The target was a glutaredoxin-like protein from unclassified Coemansia, possibly one domain of a longer chain.

Target sequence: MVAKRGAQRLMLTMFTHNRCQLCVHAKEALEHVRQQIPFDIKEVDIRKPGNEAWFEEYKHDVPVIHVNDEFLLWHRVDVAETVAKLQKIQESGSGQQSSAGPGDTRE

Starting nanobody, numbered sequentially along the chain shown: QVQLVESGGGLVQPRGSLRLSCAASGFTGSFNAVSWYRQAPGKEREMVSTILISTGIRNYSDSVKGRFTISRDNAKNTVYLHMNSLKPEDTAVYYCNARGTRPSPWGQGTQVTVSS

Co-folded model of the target and the binder:
């Protein structure tokens, strides 16, 4: 029973660089998110040597946030929305269920 | 190899609506997200919306939030961008792209023109 409440730890990756004002704001918002849902986070500076592929992919989109190596969001972090998204990911990671929620388009 | 084809663009009046389609042949489970981008003349490409394949989580840029909706039809291997309340600022060539696949070229895109 407790195992499903001890679901996989969320690991965030923030793609950034040193001249990114939106990245500063995103980091501040993520601290507020962390007060509501725990996660680990690392930063990847896309301008550092070895990150050329990330630079080419994200140079116009930073900050980009991945969770558990999947794309989550870019540019702005809304605290309430981000908490909700992380909760949904955590629920999916602890036990993938086939309960499909309808999108805006009918199936 | 994945080929993404955009369609559904056109000329529309302000506050009008359009639905863009992003169809993939050979669409495999190797994608982790599908993104819509747009590029207006003289501007850099910008990401406008993304849908995560595994969870269905959707994201939008501030400029389109509340007006655009991204969705996916698993039966047709198609991702849609539903655009409502269109503004002249939305005029651009729209592209879709998948993440987590081998590099694929950008398609030709689909032109959306919003004029009064």
């Amino acid at each position: 029973m407790v195992a499903k409440r001890g679901a996989q730890r969320l690991m965030l990756t923030m793609f950034t660089h040193n001249r990114c004002q939106l990245c500063v704001h995103a980091k501040e918002a993520l601290e507020h998110v962390r007060q509501q849902i725990p996660f680990d986070i690392k930063e990847v500076d896309i301008r550092k040597p070895g990150n050329e592929a990330w630079f080419e992919e994200y140079k116009h989109d930073v900050p980009v946030i991945h969770v558990n190596d999947e794309f989550l969001l870019w540019h702005r972090v809304d605290v309430a929305e981000t908490v909700a998204k992380l909760q949904k990911i955590q629920e999916s990671g602890s036990g993938q269920q086939s309960s499909a929620g309808p999108g805006d388009t009918r199936e | 190899q994945v080929q993404l084809v955009e369609s559904g663009g056109g000329l529309v009046q302000p506050r009008g609506s359009l639905r863009l389609s992003c169809a993939a042949s050979g669409f495999t489970g190797s994608f982790n997200a599908v993104s819509w981008y747009r590029q207006a003349p003289g501007k850099e490409r910008e990401m406008v919306s993304t849908i995560l394949i595994s969870t269905g989580i959707r994201n939008y840029s501030d400029s389109v939030k509340g007006r655009f909706t991204i969705s996916r039809d698993n039966a047709k291997n198609t991702v849609y961008l539903h655009m409502n309340s269109l503004k002249p600022e939305d005029t651009a060539v729209y592209y879709c792209n998948a993440r987590g696949t081998r590099p694929s070229p950008w398609g030709q895109g689909t032109q959306v023109t919003v004029s009064s």

All structures and effects described here were computed with a structure prediction model, not measured, and real binding may differ.

### Candidate 1: L52F and R99Y

The first candidate carried two mutations. L52, in the second binding loop (CDR2), packed on the target's strand residue F71. R99, in the third loop (CDR3), formed a salt bridge with the target's E57 and packed on Y58 and F71. Together, L52F and R99Y were predicted to be strongly harmful to binding, and the starting design remained the incumbent. The model settled on no dependable arrangement, so no new contacts could be read. Both replacements were bulky aromatics, and tyrosine cannot keep arginine's charge pairing with E57, but the pair did not show which mutation did the damage.

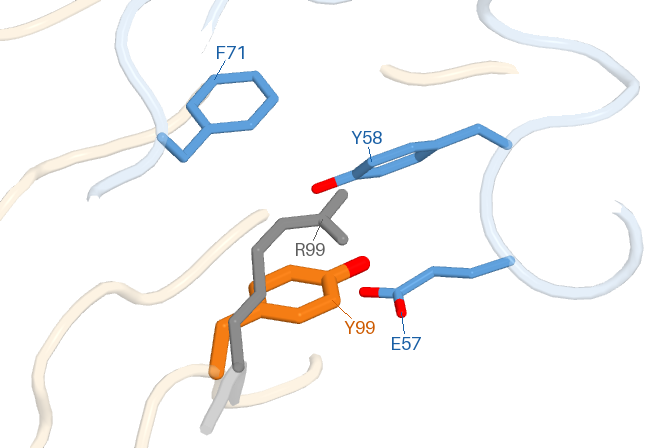
Close-up of R99Y near target residues E57, Y58 and F71, with the old side chain in gray, the new one in orange and the target's residues in blue. Dashes in these pictures mark polar contacts in a single prediction; the text follows the consensus of the predictions, so the two can differ.

### Candidate 2: N59R

N59, near the end of CDR2, hydrogen-bonded through its side chain to the backbone of the target's L72 and to K85, and also packed on W74. The mutation N59R exchanged this compact amide for a long, positively charged side chain. It was predicted to be strongly harmful, and the incumbent stayed in place. The binding pose was no longer reliably defined. A plausible reason is that arginine was too large for the site and brought positive charge towards the lysine K85.

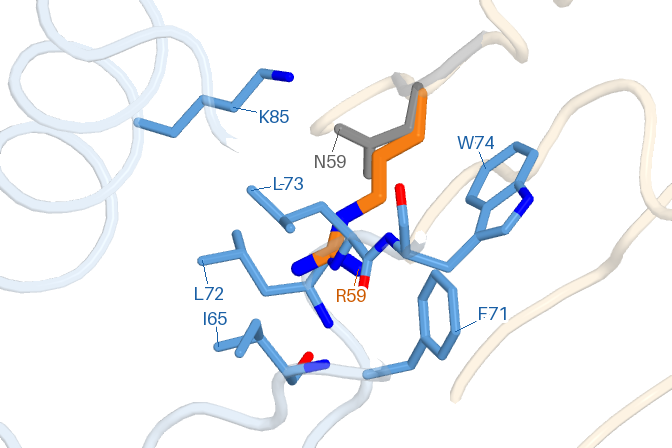
Close-up of N59R with target residues I65, F71, L72, L73, W74 and K85.

### Candidate 3: L52Y

Here L52 was changed alone, to tyrosine. In the incumbent, this leucine offered a purely greasy side chain to the target's F71. L52Y was predicted to be strongly harmful, so the leucine was kept. No trustworthy pose emerged from which to read the tyrosine's contacts. The likely problem was size, polarity or both: tyrosine is larger than leucine and carries a hydroxyl group into a hydrophobic contact.

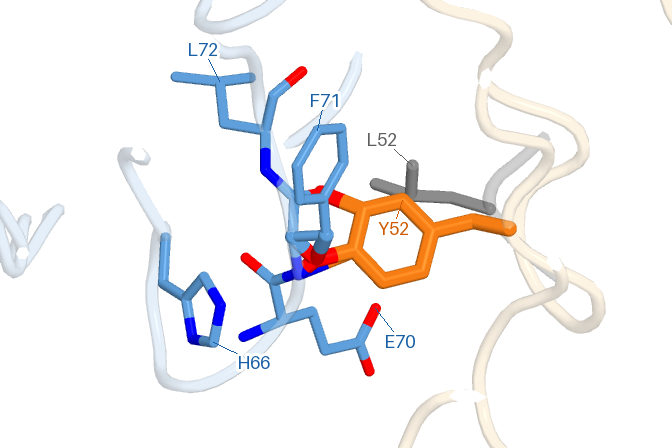
Close-up of L52Y with target residues H66, E70, F71 and L72.

### Candidate 4: S54H and I57G

Two CDR2 positions changed together. S54 had no steady contact with the target, whereas I57 packed on the helix residues K85, K88 and I89. The combination of S54H and I57G was predicted to be strongly harmful, and the incumbent was retained. Its placement against the target could not be determined with confidence. Glycine has no side chain with which to replace isoleucine's packing, which may have contributed, although the histidine's share could not be separated.

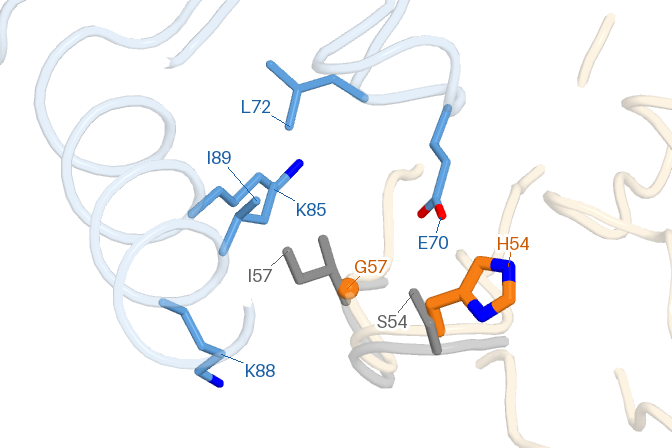
Close-up of S54H and I57G with target residues E70, L72, K85, K88 and I89.

### Candidate 5: S54K and N59I

This candidate placed a lysine at position 54, where serine made no steady contact, and an isoleucine at position 59, where asparagine bonded to the L72 backbone and K85 and packed on W74. As a pair, S54K and N59I were predicted to be strongly harmful. The incumbent therefore did not change. The interface was again poorly defined. Isoleucine's side chain cannot form hydrogen bonds, so the loss of N59's polar contacts was a reasonable suspect, but the pair alone could not clear the lysine.

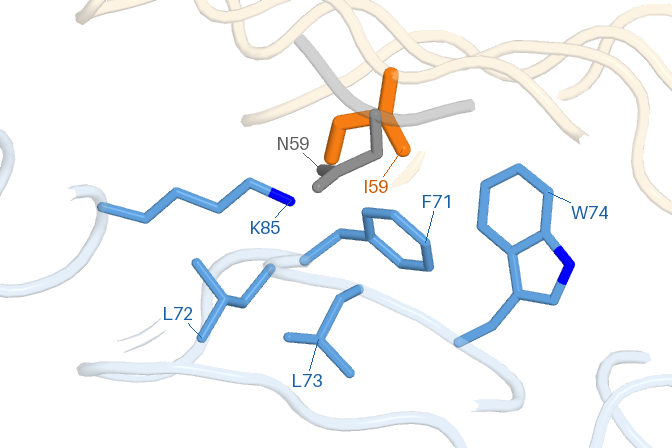
Close-up of N59I with target residues F71, L72, L73, W74 and K85.

### Candidate 6: R99S

R99 returned as a single mutation, to serine. The arginine's salt bridge with the target's E57 and its packing on Y58 and F71 were all at stake. R99S was predicted to be harmless, with a result about level with the incumbent, which was kept. S99 still packed on F71 but lost the contacts with E57 and Y58, while the backbone of the binder's M47 gained a hydrogen bond to D61. The small serine was probably easy to accommodate, and the arginine's charge did not appear essential in this design.

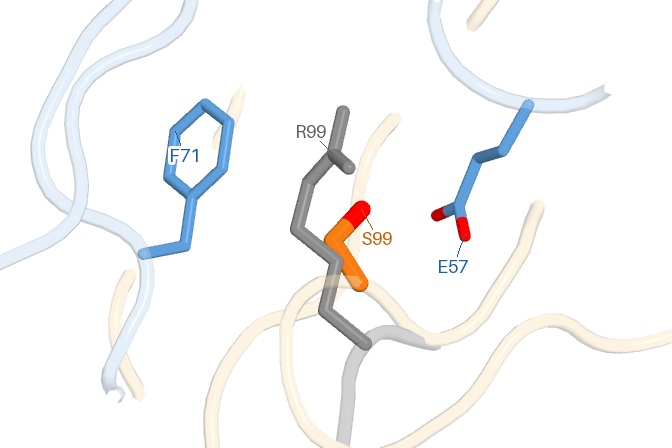
Close-up of R99S with target residues E57 and F71.

### Candidate 7: N32D and N59D

Both mutations replaced an asparagine with aspartate, similar in size but negatively charged. N32, in the first binding loop (CDR1), packed on the target's E70; N59 held its bonds to the L72 backbone and K85 and its packing on W74. The pair was predicted to be harmful, though less severely than most earlier losses, and the incumbent stood. No firm pose was available for comparison. D32 would have put negative charge beside the acidic E70, a possible source of repulsion, but the effects of the two mutations remained entangled.

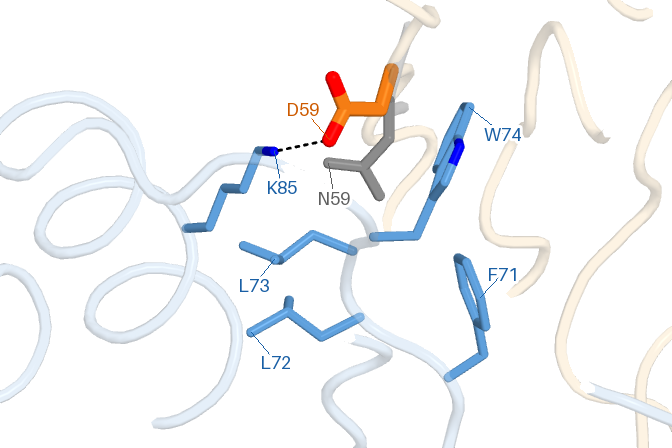
Close-up of N59D with target residues F71, L72, L73, W74 and K85.

### Candidate 8: N59Y

At position 59, tyrosine now took the place of the asparagine that bonded to the L72 backbone and K85 and rested against W74. Despite the aromatic neighbour, N59Y was predicted to be strongly harmful, and the incumbent was unchanged. The model gave no dependable view of the new side chain. Tyrosine can hydrogen bond, but it is much larger than asparagine, so poor fit was the likeliest explanation.

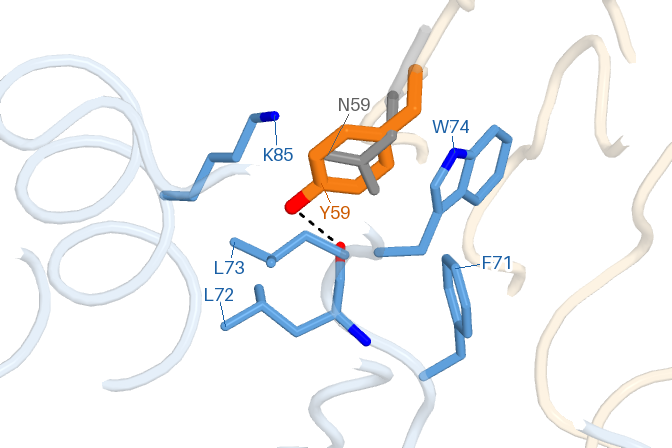
Close-up of N59Y with target residues F71, L72, L73, W74 and K85.

### Candidate 9: N32L and S54I

These mutations put greasy side chains at two polar positions. N32 packed on the target's E70, while S54 touched nothing steadily. Together, N32L and S54I were predicted to be harmful, and the incumbent was not replaced. The contacts could not be read from an uncertain pose. Aliphatic side chains offer nothing to pair with a charged residue such as E70, which may explain the result, though not which mutation mattered more.

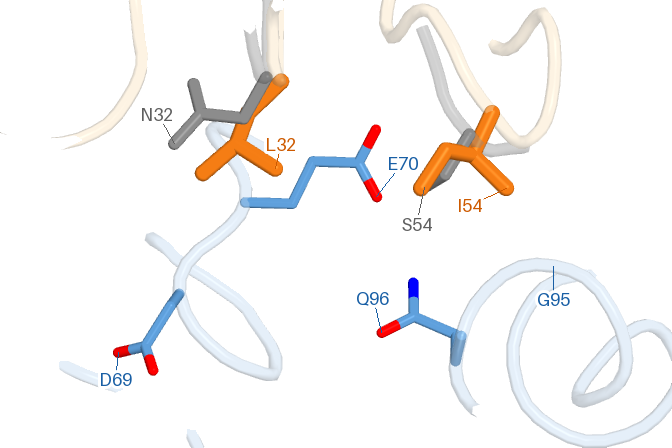
Close-up of N32L and S54I with target residues D69, E70, G95 and Q96.

### Candidate 10: N59T

Threonine was a milder replacement for N59: still polar, but smaller. The asparagine's bonds to the L72 backbone and K85, and its packing on W74, were again the contacts in question. N59T was predicted to be harmful, and the asparagine stayed in the incumbent. The pose was too uncertain to show what T59 touched. Its shorter side chain may have been unable to maintain the same set of contacts, so polarity alone did not seem sufficient here.

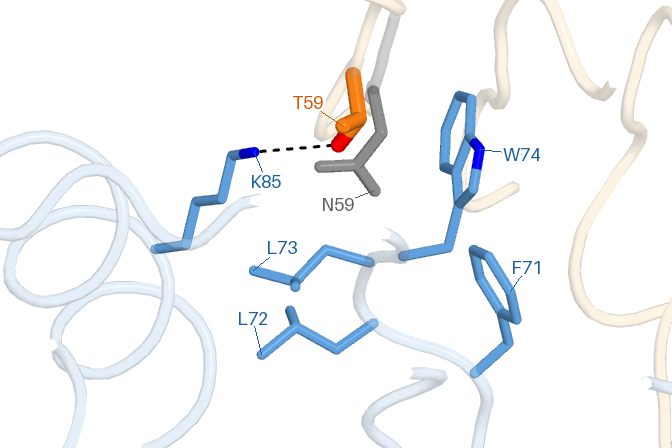
Close-up of N59T with target residues F71, L72, L73, W74 and K85.

### Candidate 11: S54K

The lysine at position 54 was now tested without a partner. The serine it replaced lay in CDR2 with no steady target contact. S54K was predicted to be strongly helpful, and this design became the new incumbent. K54 made only a faint contact with the target's E70. Attraction between the positive lysine and the negative glutamate was the likely benefit, although so slight a contact did not fully account for so large a gain.

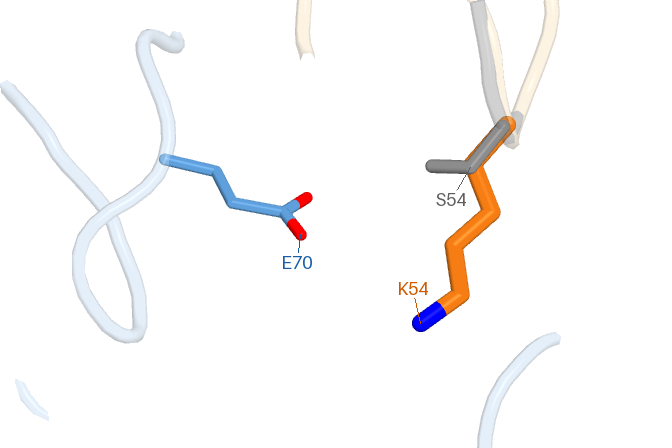
Close-up of S54K with target residue E70.

### Candidate 12: R99W

With K54 in place, R99 still packed on the target's E57 and F71 and kept its salt bridge with E57. R99W was predicted to be strongly harmful, so the incumbent kept its arginine. The contacts did not explain this: W99 packed on W54, E57, Y58 and H66 and hydrogen-bonded to Y58, while the binder's Y37 and N97 gained hydrogen bonds to E57 and the M47 backbone gained one to D61. Since serine had lost the same salt bridge harmlessly in the earlier design, tryptophan's bulk was a more likely culprit than the missing charge.

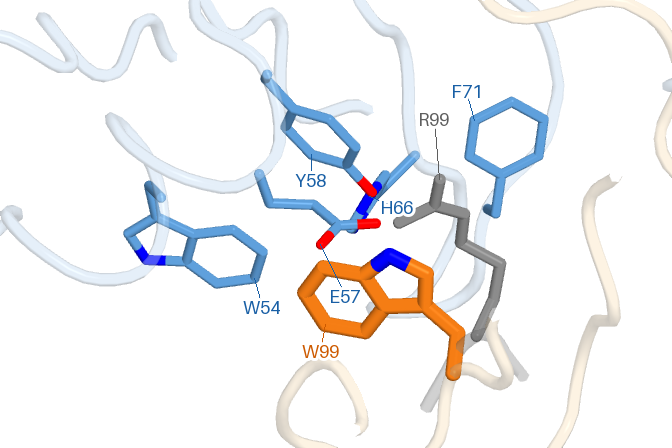
Close-up of R99W with target residues W54, E57, Y58, H66 and F71.

### Candidate 13: T50R

T50, at the start of CDR2, was a small residue packed on the target's F71. T50R gave it a long, charged side chain. The mutation was predicted to be strongly harmful, and the incumbent was carried forward. No settled pose showed where the arginine went. The probable reason was that a large, charged group suited neither the space left by threonine nor its hydrophobic neighbour.

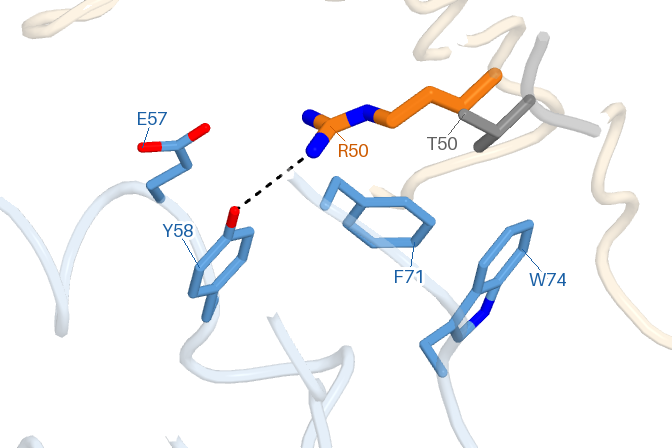
Close-up of T50R with target residues E57, Y58, F71 and W74.

### Candidate 14: N59D

Aspartate was tried at position 59 by itself. In the incumbent, N59 bonded to the L72 backbone and K85 and packed on L73 and W74. N59D was predicted to be strongly harmful, leaving the incumbent as it was. This time the contacts were visible: D59 formed a salt bridge with K85 and still packed on W74, but lost the bond to the L72 backbone and the packing on L73. Elsewhere, the M47 backbone bonded to D61 and P103 packed on W54. Stronger charge pairing with K85 apparently did not compensate for the lost contacts on the strand.

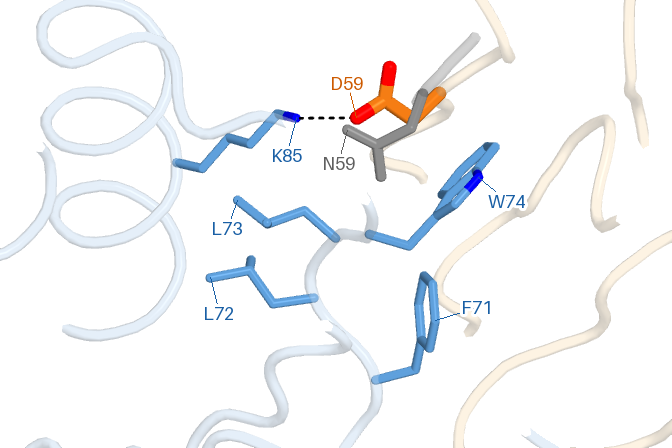
Close-up of N59D with target residues F71, L72, L73, W74 and K85.

### Candidate 15: I57D

I57 packed on the target's K85, K88 and I89, a helical patch with both greasy and positively charged character. I57D tested whether a negative charge would suit it. The mutation was predicted to be strongly harmful, and isoleucine remained in the incumbent. D57 did form a salt bridge with K88, and the M47 backbone gained a bond to D61, but the packing on K85 and I89 disappeared. Loss of hydrophobic contact probably outweighed the new charge pair.

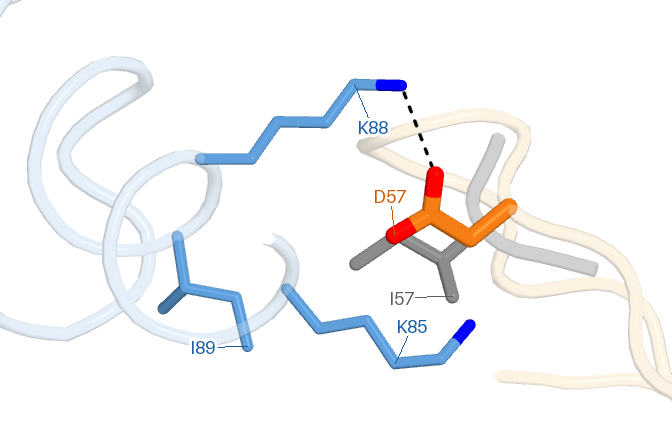
Close-up of I57D with target residues K85, K88 and I89.

### Candidate 16: N32D and L52F

N32 packed on the target's E70, and L52 packed on F71 and L72. This candidate changed both, to aspartate and phenylalanine. N32D and L52F were predicted to be strongly harmful together, so neither entered the incumbent. Their contacts could not be assigned with confidence. Negative charge near E70 and extra bulk against the strand were both plausible causes, and the pair did not distinguish them.

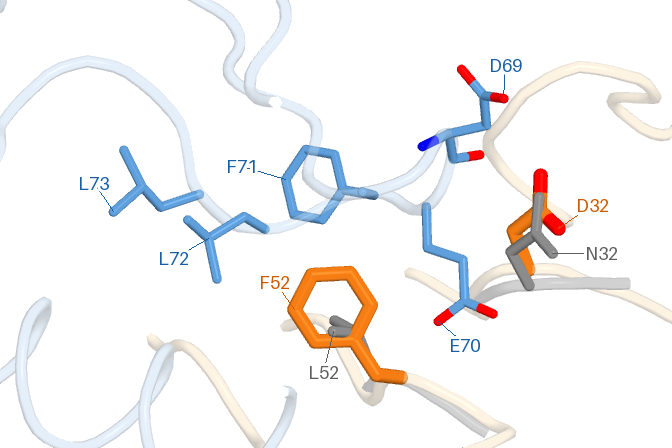
Close-up of N32D and L52F with target residues D69, E70, F71, L72 and L73.

### Candidate 17: T55Y and T101M

T55, in CDR2, hydrogen-bonded through its backbone to the target's K88 and packed on I89. T101, in CDR3, only grazed W54. The pair T55Y and T101M was predicted to be harmless, giving no clear change, and the incumbent was kept. Y55 preserved the backbone bond and the packing on I89 and added S92, while M101 lost the faint touch on W54. The larger tyrosine was evidently tolerated in the model, perhaps because the existing contacts survived.

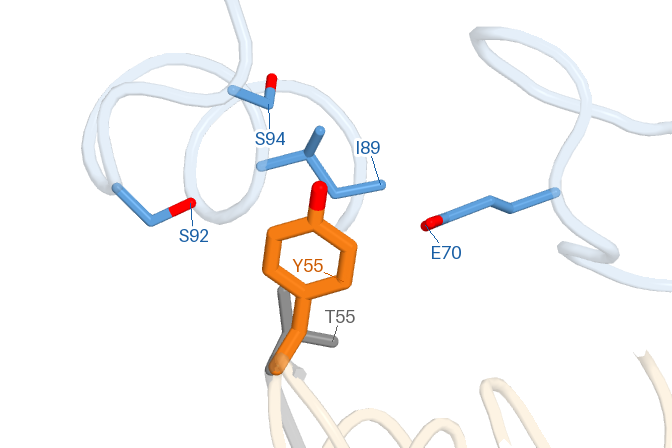
Close-up of T55Y with target residues E70, I89, S92 and S94.

### Candidate 18: L52I and R102V

L52 packed on the target's F71 and L72, whereas R102, in CDR3, had no steady contact. L52I kept an aliphatic side chain of equal size; R102V replaced a charged side chain with a small greasy one. Together they were predicted to be strongly helpful, and the design became the new incumbent. I52 packed on L72 but no longer on F71, while V102 packed on A53, W54 and E57. Y37 now packed on D61 and the S104 backbone bonded to E57, although T55 lost its packing on I89. V102's new hydrophobic contact was a likely contributor, but the gain belonged to the pair.

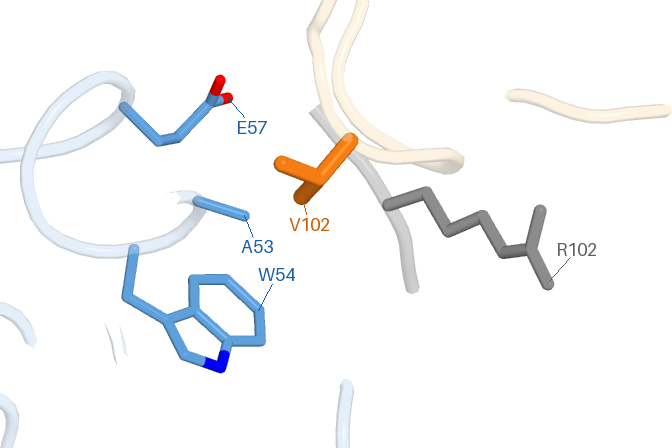
Close-up of R102V with target residues A53, W54 and E57.

### Candidate 19: S104P

S104, near the end of CDR3, hydrogen-bonded to the target's E57 through both its backbone and its side chain. S104P was predicted to be strongly harmful, and the incumbent was retained. P104 made no steady contact. Y37 also lost its hydrogen bond to and packing on D61, and V102 lost A53, while T55 regained I89. Proline's side chain cannot hydrogen bond and its ring stiffens the backbone, so it was probably a poor substitute here.

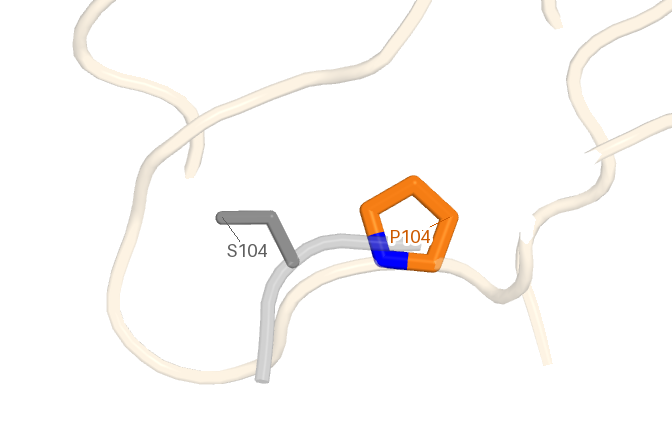
Close-up of S104P, where no target residue lies close enough to be drawn.

### The final design

The best design was the one carrying S54K, L52I and R102V, predicted to be far better than the starting nanobody. In its final modelled interface, K54 formed a salt bridge with E70.

Final nanobody: QVQLVESGGGLVQPRGSLRLSCAASGFTGSFNAVSWYRQAPGKEREMVSTIIIKTGIRNYSDSVKGRFTISRDNAKNTVYLHMNSLKPEDTAVYYCNARGTVPSPWGQGTQVTVSS

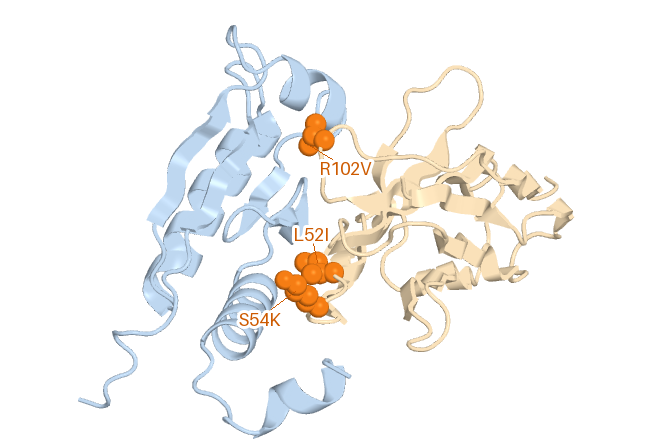
The whole final complex, with the target in pale blue, the binder in pale orange and the side chains that differ from the start as orange spheres.

### What this target wants from a binder

The predictions favored a CDR2 that matched both the strand around E70 to W74 and the helix around K85 to I89. Position 59 was the most demanding: asparagine reached the L72 backbone and K85, and none of the replacements tried was tolerated, even an aspartate that paired with K85. Position 57 favored a greasy side chain; aspartate failed alone, and glycine failed alongside another mutation. Position 50 favored a small residue over arginine.

At position 52, a compact aliphatic side chain looked best. Tyrosine was harmful alone, phenylalanine appeared only in harmful pairs, and isoleucine's success came with R102V. Lysine at position 54 suited the acidic E70, but could not rescue a design with N59I. Position 32 kept its asparagine, though its alternatives were never tested alone.

In CDR3, a small greasy residue at position 102 looked promising against A53 and W54, and serine at position 104 was worth preserving for its bonds to E57. Position 99 accepted arginine or serine but not tryptophan. Position 55 appeared tolerant of tyrosine.

Above all, the predictions favored avoiding bulk where the fit was close, and not trading established packing or backbone contacts for a single new salt bridge. More contacts did not guarantee a better predicted result.